Biochemist: A tryptophan sits in a loop at this site, right beside a lysine. It belongs to the probable glycine cleavage system H protein 2 of Sulfurisphaera tokodaii.

The target sequence is: MANVSNCEIPENLLYFIEGKNTVWAKQEAPDVIVVGITDIAQTMAGKVVKVRLKKKGTKVERGKPVATMESGKWAGPVPAPASGEIIDVNPDVEKNPVLVNQDPYGKGWLVKMKVNNPEELKQLVTGSAAVSKLTELINSEKLQCKRL

The starting design, a 67-residue minibinder, is: MEKYYILLSKDENGYYYLYLISSDKKKIIKGKVKSKEDLKELFEMLKETKNLSEETIKNFEYQLEML

How do they meet?

Structural biologist: The binder's third strand runs along that tryptophan, target W74, and its neighbours, while the first helix faces target K50, R52, K54 and E70. All structures here are computed, as is every verdict on binding; nothing is measured.

Biochemist: Would the K30G/E41K/L42Y mutant bind better or worse than the starting design?

Structural biologist: Far worse, by prediction, with no reliable pose. Binder K30 makes backbone hydrogen bonds to target K73 and A75, and glycine may loosen that strand. In the helix, E41K puts like charge opposite target K54, and L42Y adds bulk against target A75 and G76. Any of them could be responsible.

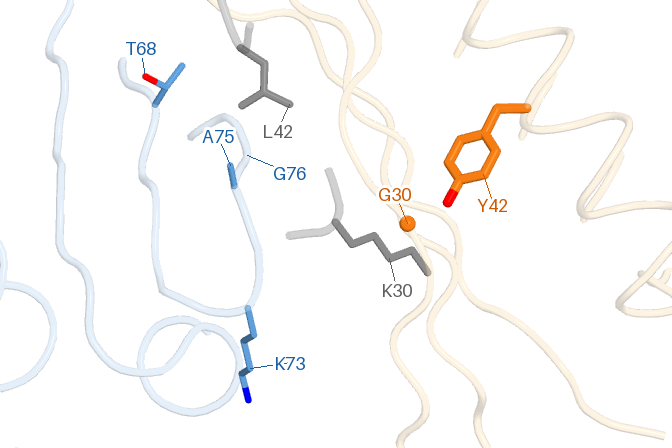
K30G and L42Y near target K73, A75 and G76, with old side chains gray, new ones orange and target residues blue. Throughout, dashed lines are the polar contacts of just the one model drawn; only those that persist from model to model count as bonds in the text.

Biochemist: Could I28L/E41G/L46M cost the binder some grip?

Structural biologist: Yes, the predicted grip loosens greatly. Binder I28, on the strand, only grazes target G72 and K73, while L46, on the helix, rests against target E70. E41G removes the salt bridge to target K54 and may weaken the helix, but the mutant has no dependable pose to check.

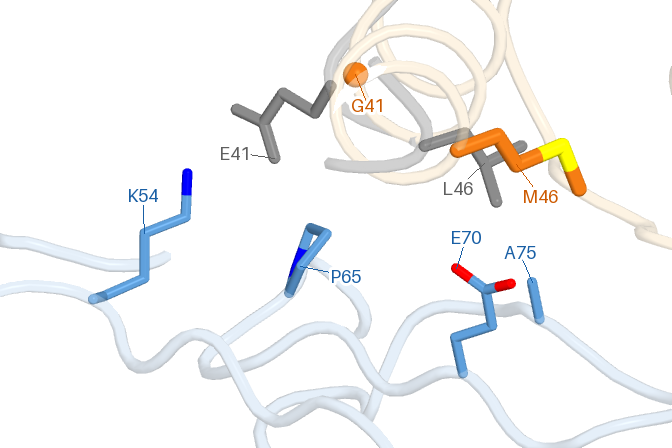
L46M and E41G with target K54, P65, E70 and A75.

Biochemist: Would you expect D38E/L42M/M45Q to destabilise the complex?

Structural biologist: Yes, severely; the prediction finds no convincing arrangement. All three are helix positions: D38 meets target P65, L42 covers target A75 and G76, and M45 spreads across target K50, R52, T68, M69 and E70. Polar glutamine may suit that patch poorly, though nothing isolates it.

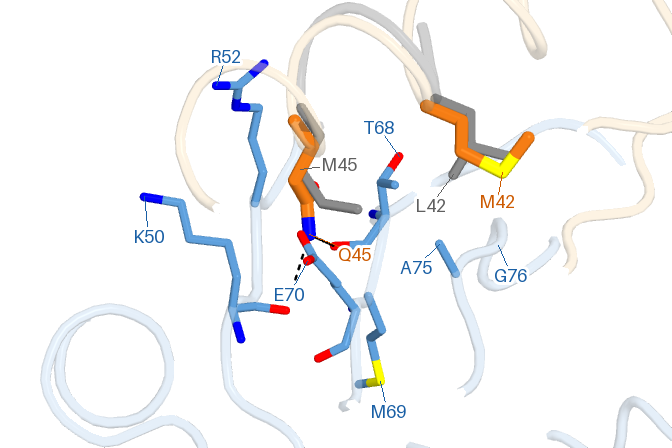
M45Q and L42M with target K50, R52, T68, E70, A75 and G76.

Biochemist: Does G31Y/E48F leave affinity intact?

Structural biologist: No, predicted affinity drops sharply, and the pose becomes uncertain. Binder G31 sits on the strand, just brushing target A75, perhaps without room for a ring. Phenylalanine also cannot replace the salt bridges from helix residue E48 to target K50 and R52.

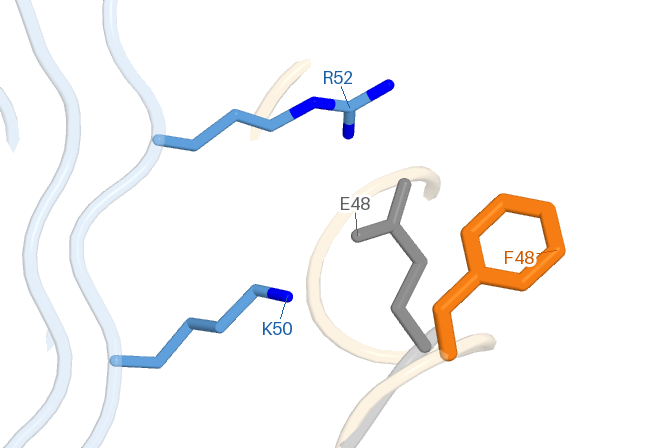
E48F laid onto the earlier design's pose, beside target K50 and R52.

Biochemist: Is D38S better or worse than the best design so far?

Structural biologist: Worse, as modelled. Aspartate lies against target P65, whereas the shorter serine hardly reaches it. The loss of that contact, or of the charge, may explain the decline.

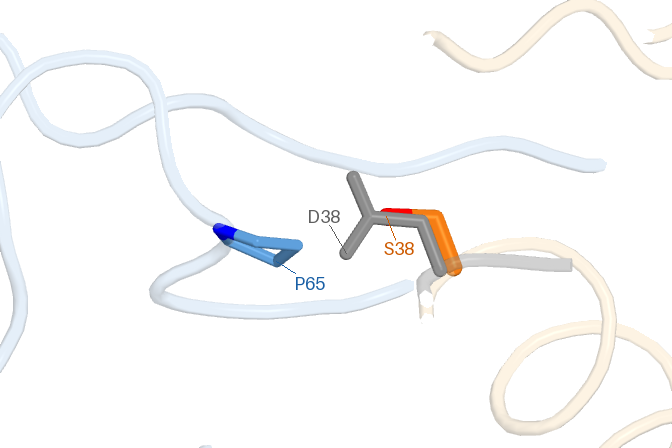
D38S beside target P65.

Biochemist: Might E44D/M45V weaken the binder's hold?

Structural biologist: No, the predicted hold tightens, and this becomes the best design so far. Either acid at helix position 44 only skims target R52. V45 keeps methionine's contacts with target K50, R52 and T68 but gives up M69 and E70. A compact side chain may fit more easily, but the contacts don't explain the gain, and D44 could contribute.

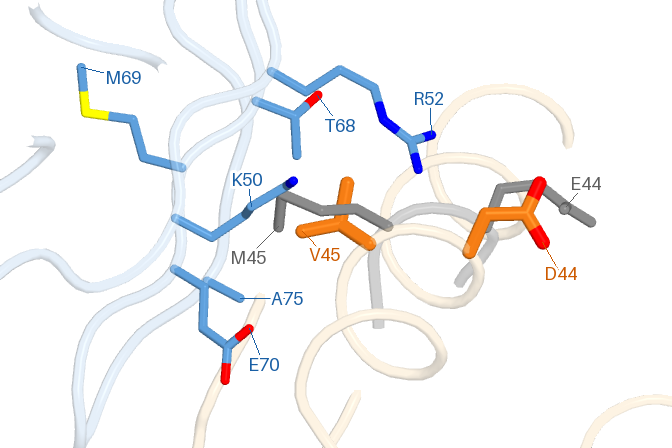
M45V and E44D with target K50, R52, T68, M69 and E70.

Biochemist: With those carried forward, would L42Y/K50N destabilise the complex?

Structural biologist: Yes, it is likely much less stable, with no trustworthy pose. The binder's own K50, in the loop after the helix, forms a salt bridge with target E70 that neutral asparagine cannot. Tyrosine may also crowd target A75 and G76.

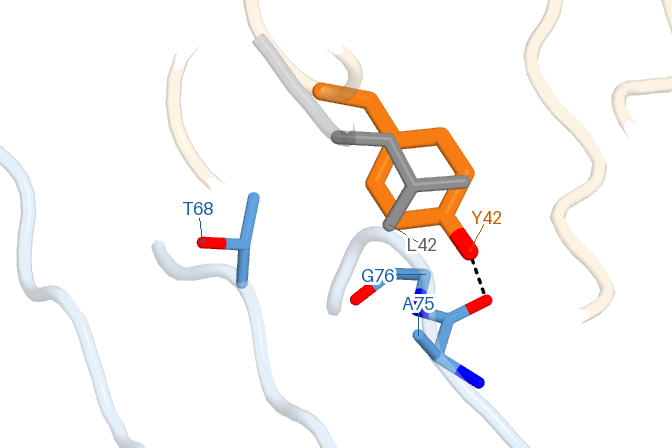
L42Y with target T68, A75 and G76.

Biochemist: Does affinity survive V33P/L42Y/E48L?

Structural biologist: No, computed affinity falls steeply, and the binder has no clear placement. V33 touches target P77, and proline could distort the strand there. Tyrosine again enlarges position 42, while E48L removes the charge that pairs with target K50 and R52.

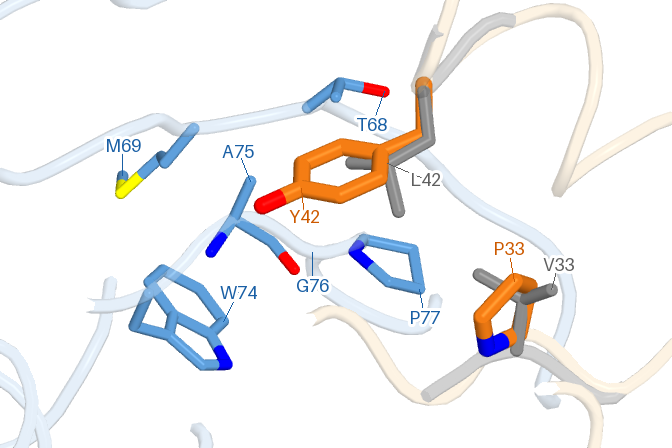
L42Y and V33P laid onto the earlier design's pose, near target A75, G76 and P77.

Biochemist: Would V45D/T49R bind better or worse?

Structural biologist: Much worse in the prediction, which settles on no pose. Aspartate puts charge where valine nestles against target K50, R52 and T68. Helix residue T49 touches target K50 and hydrogen-bonds to target E70; arginine could pair with that glutamate in principle, but may be too long.

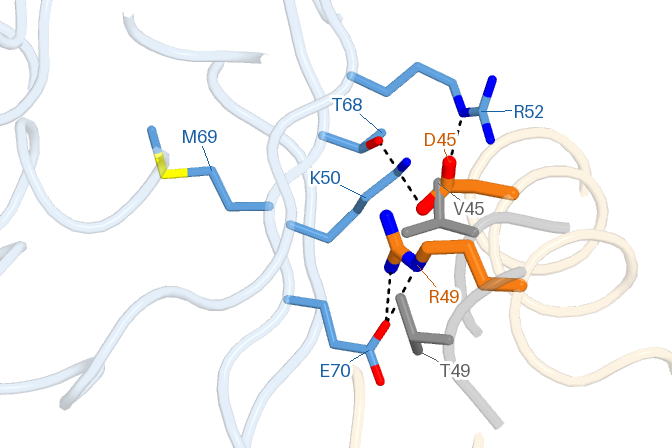
T49R and V45D with target K50, R52, T68 and E70.

Biochemist: Could L42Q alone loosen the grip?

Structural biologist: Yes, the modelled grip loosens drastically, leaving no credible pose. Target A75 and G76 offer leucine a small, largely nonpolar surface. Glutamine is similar in size, so the likely problem is burying an amide without good hydrogen-bond partners.

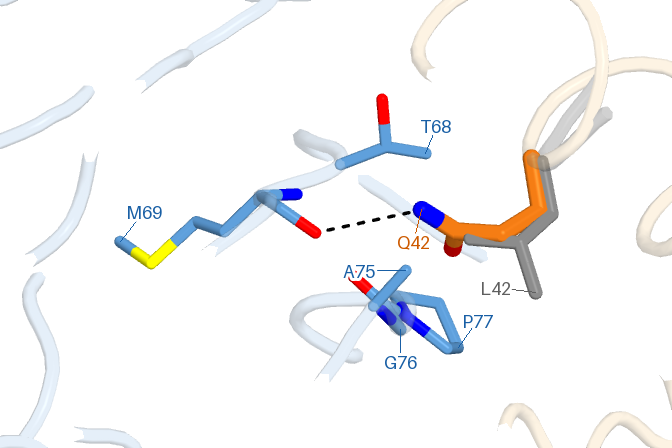
L42Q with target T68, A75, G76 and P77.

Biochemist: Would you expect V45R to unsettle the complex?

Structural biologist: Yes, it is likely strongly destabilised, and no pose is convincing. Valine fits against target K50, R52 and T68. Arginine brings both bulk and positive charge between two basic residues, so crowding and repulsion are each plausible.

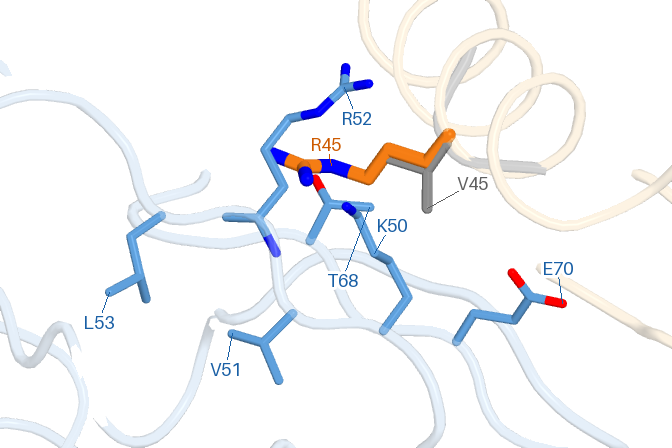
V45R laid onto the earlier design's pose, with target K50, R52 and T68.

Biochemist: Does I29R/D38M preserve affinity?

Structural biologist: No, predicted affinity plunges, with the binder's position unresolved. I29 is the strand's hydrophobic contact with target K73 and W74, and arginine puts a positive charge beside that lysine. D38M also removes the acid next to target P65, so the blame cannot be divided.

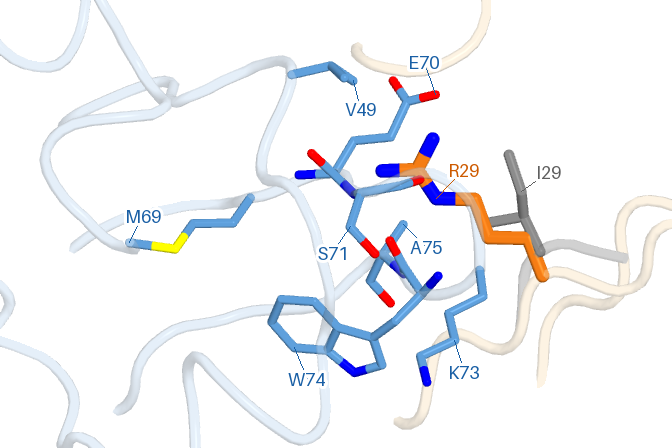
I29R laid onto the earlier design's pose, near target K73, W74 and A75.

Biochemist: Is E41N/L42Y/D44S better or worse than the best design so far?

Structural biologist: Far worse by computation, without a reliable pose. The helix loses its salt bridge to target K54 and an acid near target R52. Every mutant with tyrosine over target A75 and G76 has fared badly, though always alongside other substitutions.

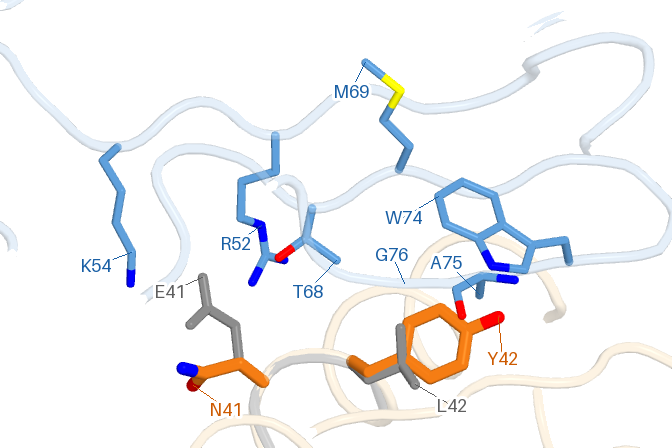
L42Y and E41N laid onto the earlier design's pose, with target K54, A75 and G76.

Biochemist: Could E48K cost some grip?

Structural biologist: Yes, a great deal of the predicted grip, and no dependable pose remains. Glutamate bridges target K50 and R52, where lysine would presumably be repelled. This single substitution supports a need for negative charge here, consistent with the mutants carrying F48 or L48.

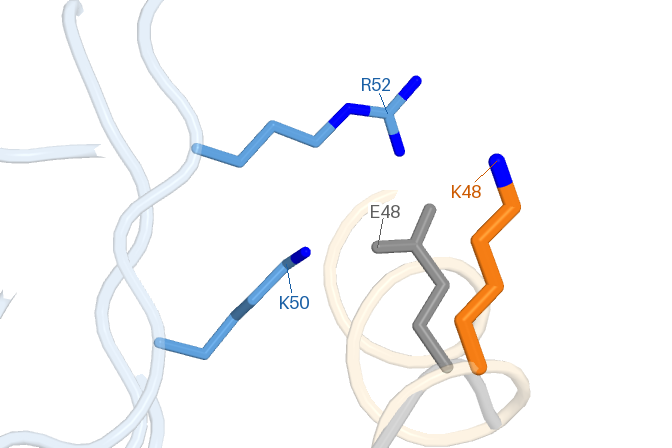
E48K facing target K50 and R52.

Biochemist: Would L46G destabilise the complex?

Structural biologist: Yes, it is likely greatly destabilised. Leucine leans on target E70, which glycine scarcely touches. Binder E41 also trades its salt bridge with target K54 for one with R52 and meets target T68. That suggests the helix shifts without leucine's support.

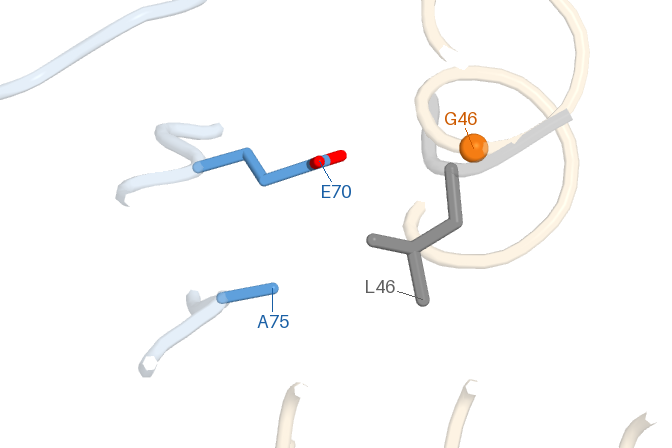
L46G with target E70 and A75.

Biochemist: Does L42G/V45I/E48A leave affinity intact?

Structural biologist: No, expected affinity drops heavily, and the pose is undetermined. Glycine uncovers target A75 and G76, and alanine forfeits the salt bridges to target K50 and R52. Those losses could mask whatever isoleucine's extra carbon does at position 45.

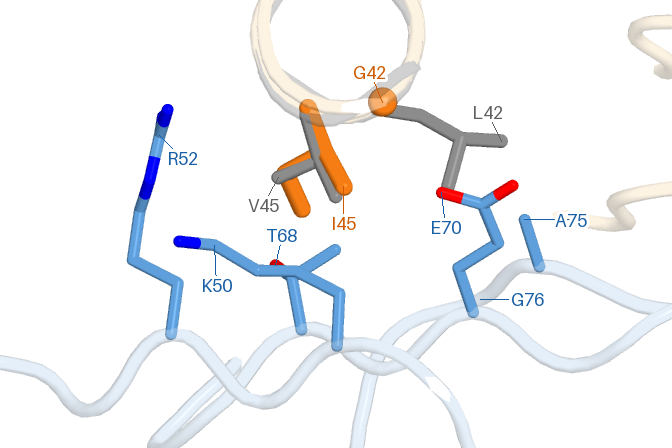
V45I and L42G laid onto the earlier design's pose, with target K50, R52, T68, A75 and G76.

Biochemist: Would D38E by itself bind better or worse?

Structural biologist: Better, by prediction, making it the best design so far. Glutamate still lies against target P65, and binder loop residue K34 regains a hydrogen bond to the target G63 backbone that the starting design had. The longer acid may help position that loop. The earlier loss with D38E/L42M/M45Q therefore probably came from the other substitutions.

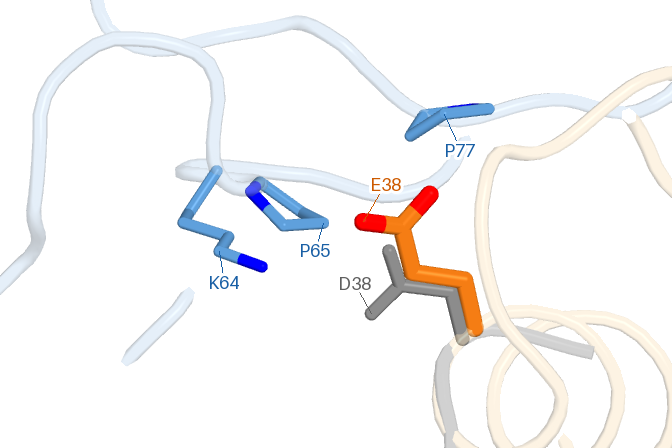
D38E with target K64, P65 and P77.

Biochemist: On top of that, could Y17H/L39A/L42V weaken the hold?

Structural biologist: No, the predicted hold tightens, so these are kept. Neither position 17, on the second strand, nor 39, on the helix, touches the target consistently, before or after. V42 still covers target A75 and G76, and binder L46 now reaches A75 too. A smaller hydrophobic residue may let the helix settle closer, but no substitution can take sole credit.

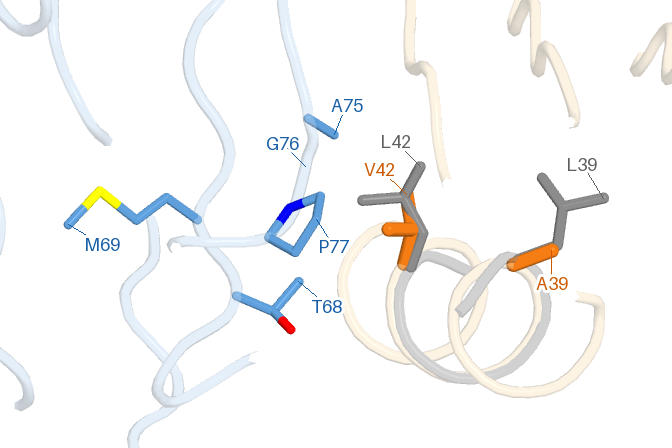
L42V and L39A with target T68, A75, G76 and P77.

Biochemist: Which design is best overall?

Structural biologist: That one, carrying Y17H/D38E/L39A/L42V/E44D/M45V. It is predicted to bind far better than the start, with a confidently modelled interface.

Its sequence is: MEKYYILLSKDENGYYHLYLISSDKKKIIKGKVKSKEEAKEVFDVLKETKNLSEETIKNFEYQLEML

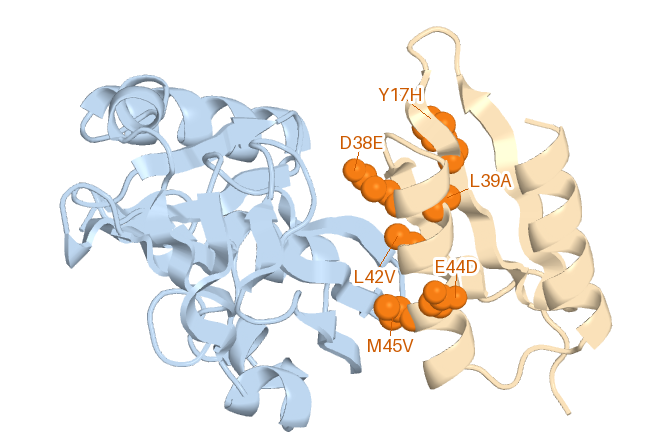
The final complex, with the target pale blue, the binder pale orange and side chains that differ from the start as orange spheres.

Biochemist: What does this target want from a binder?

Structural biologist: The predictions favor a strand with backbone hydrogen bonds from position 30 to target K73 and A75, flanked by hydrophobic I29 at target W74 and V33 at target P77. On the helix they favor nonpolar side chains, with valine at 42 and 45 in the best design and leucine at 46, and glutamate at 38 beside target P65.

Complementary charges surround that core: binder E48 with target K50 and R52, binder E41 with target K54, binder K34 with target E18, and binder K50 with target E70, which binder T49 also hydrogen-bonds. Of these, only E48 is changed in isolation.

The predictions most clearly disfavor glutamine at 42, positive charge at 45 or 48 and glycine at 46, and, less severely, serine at 38. Tyrosine at 42 looks unfavorable too, though it appears only in combinations.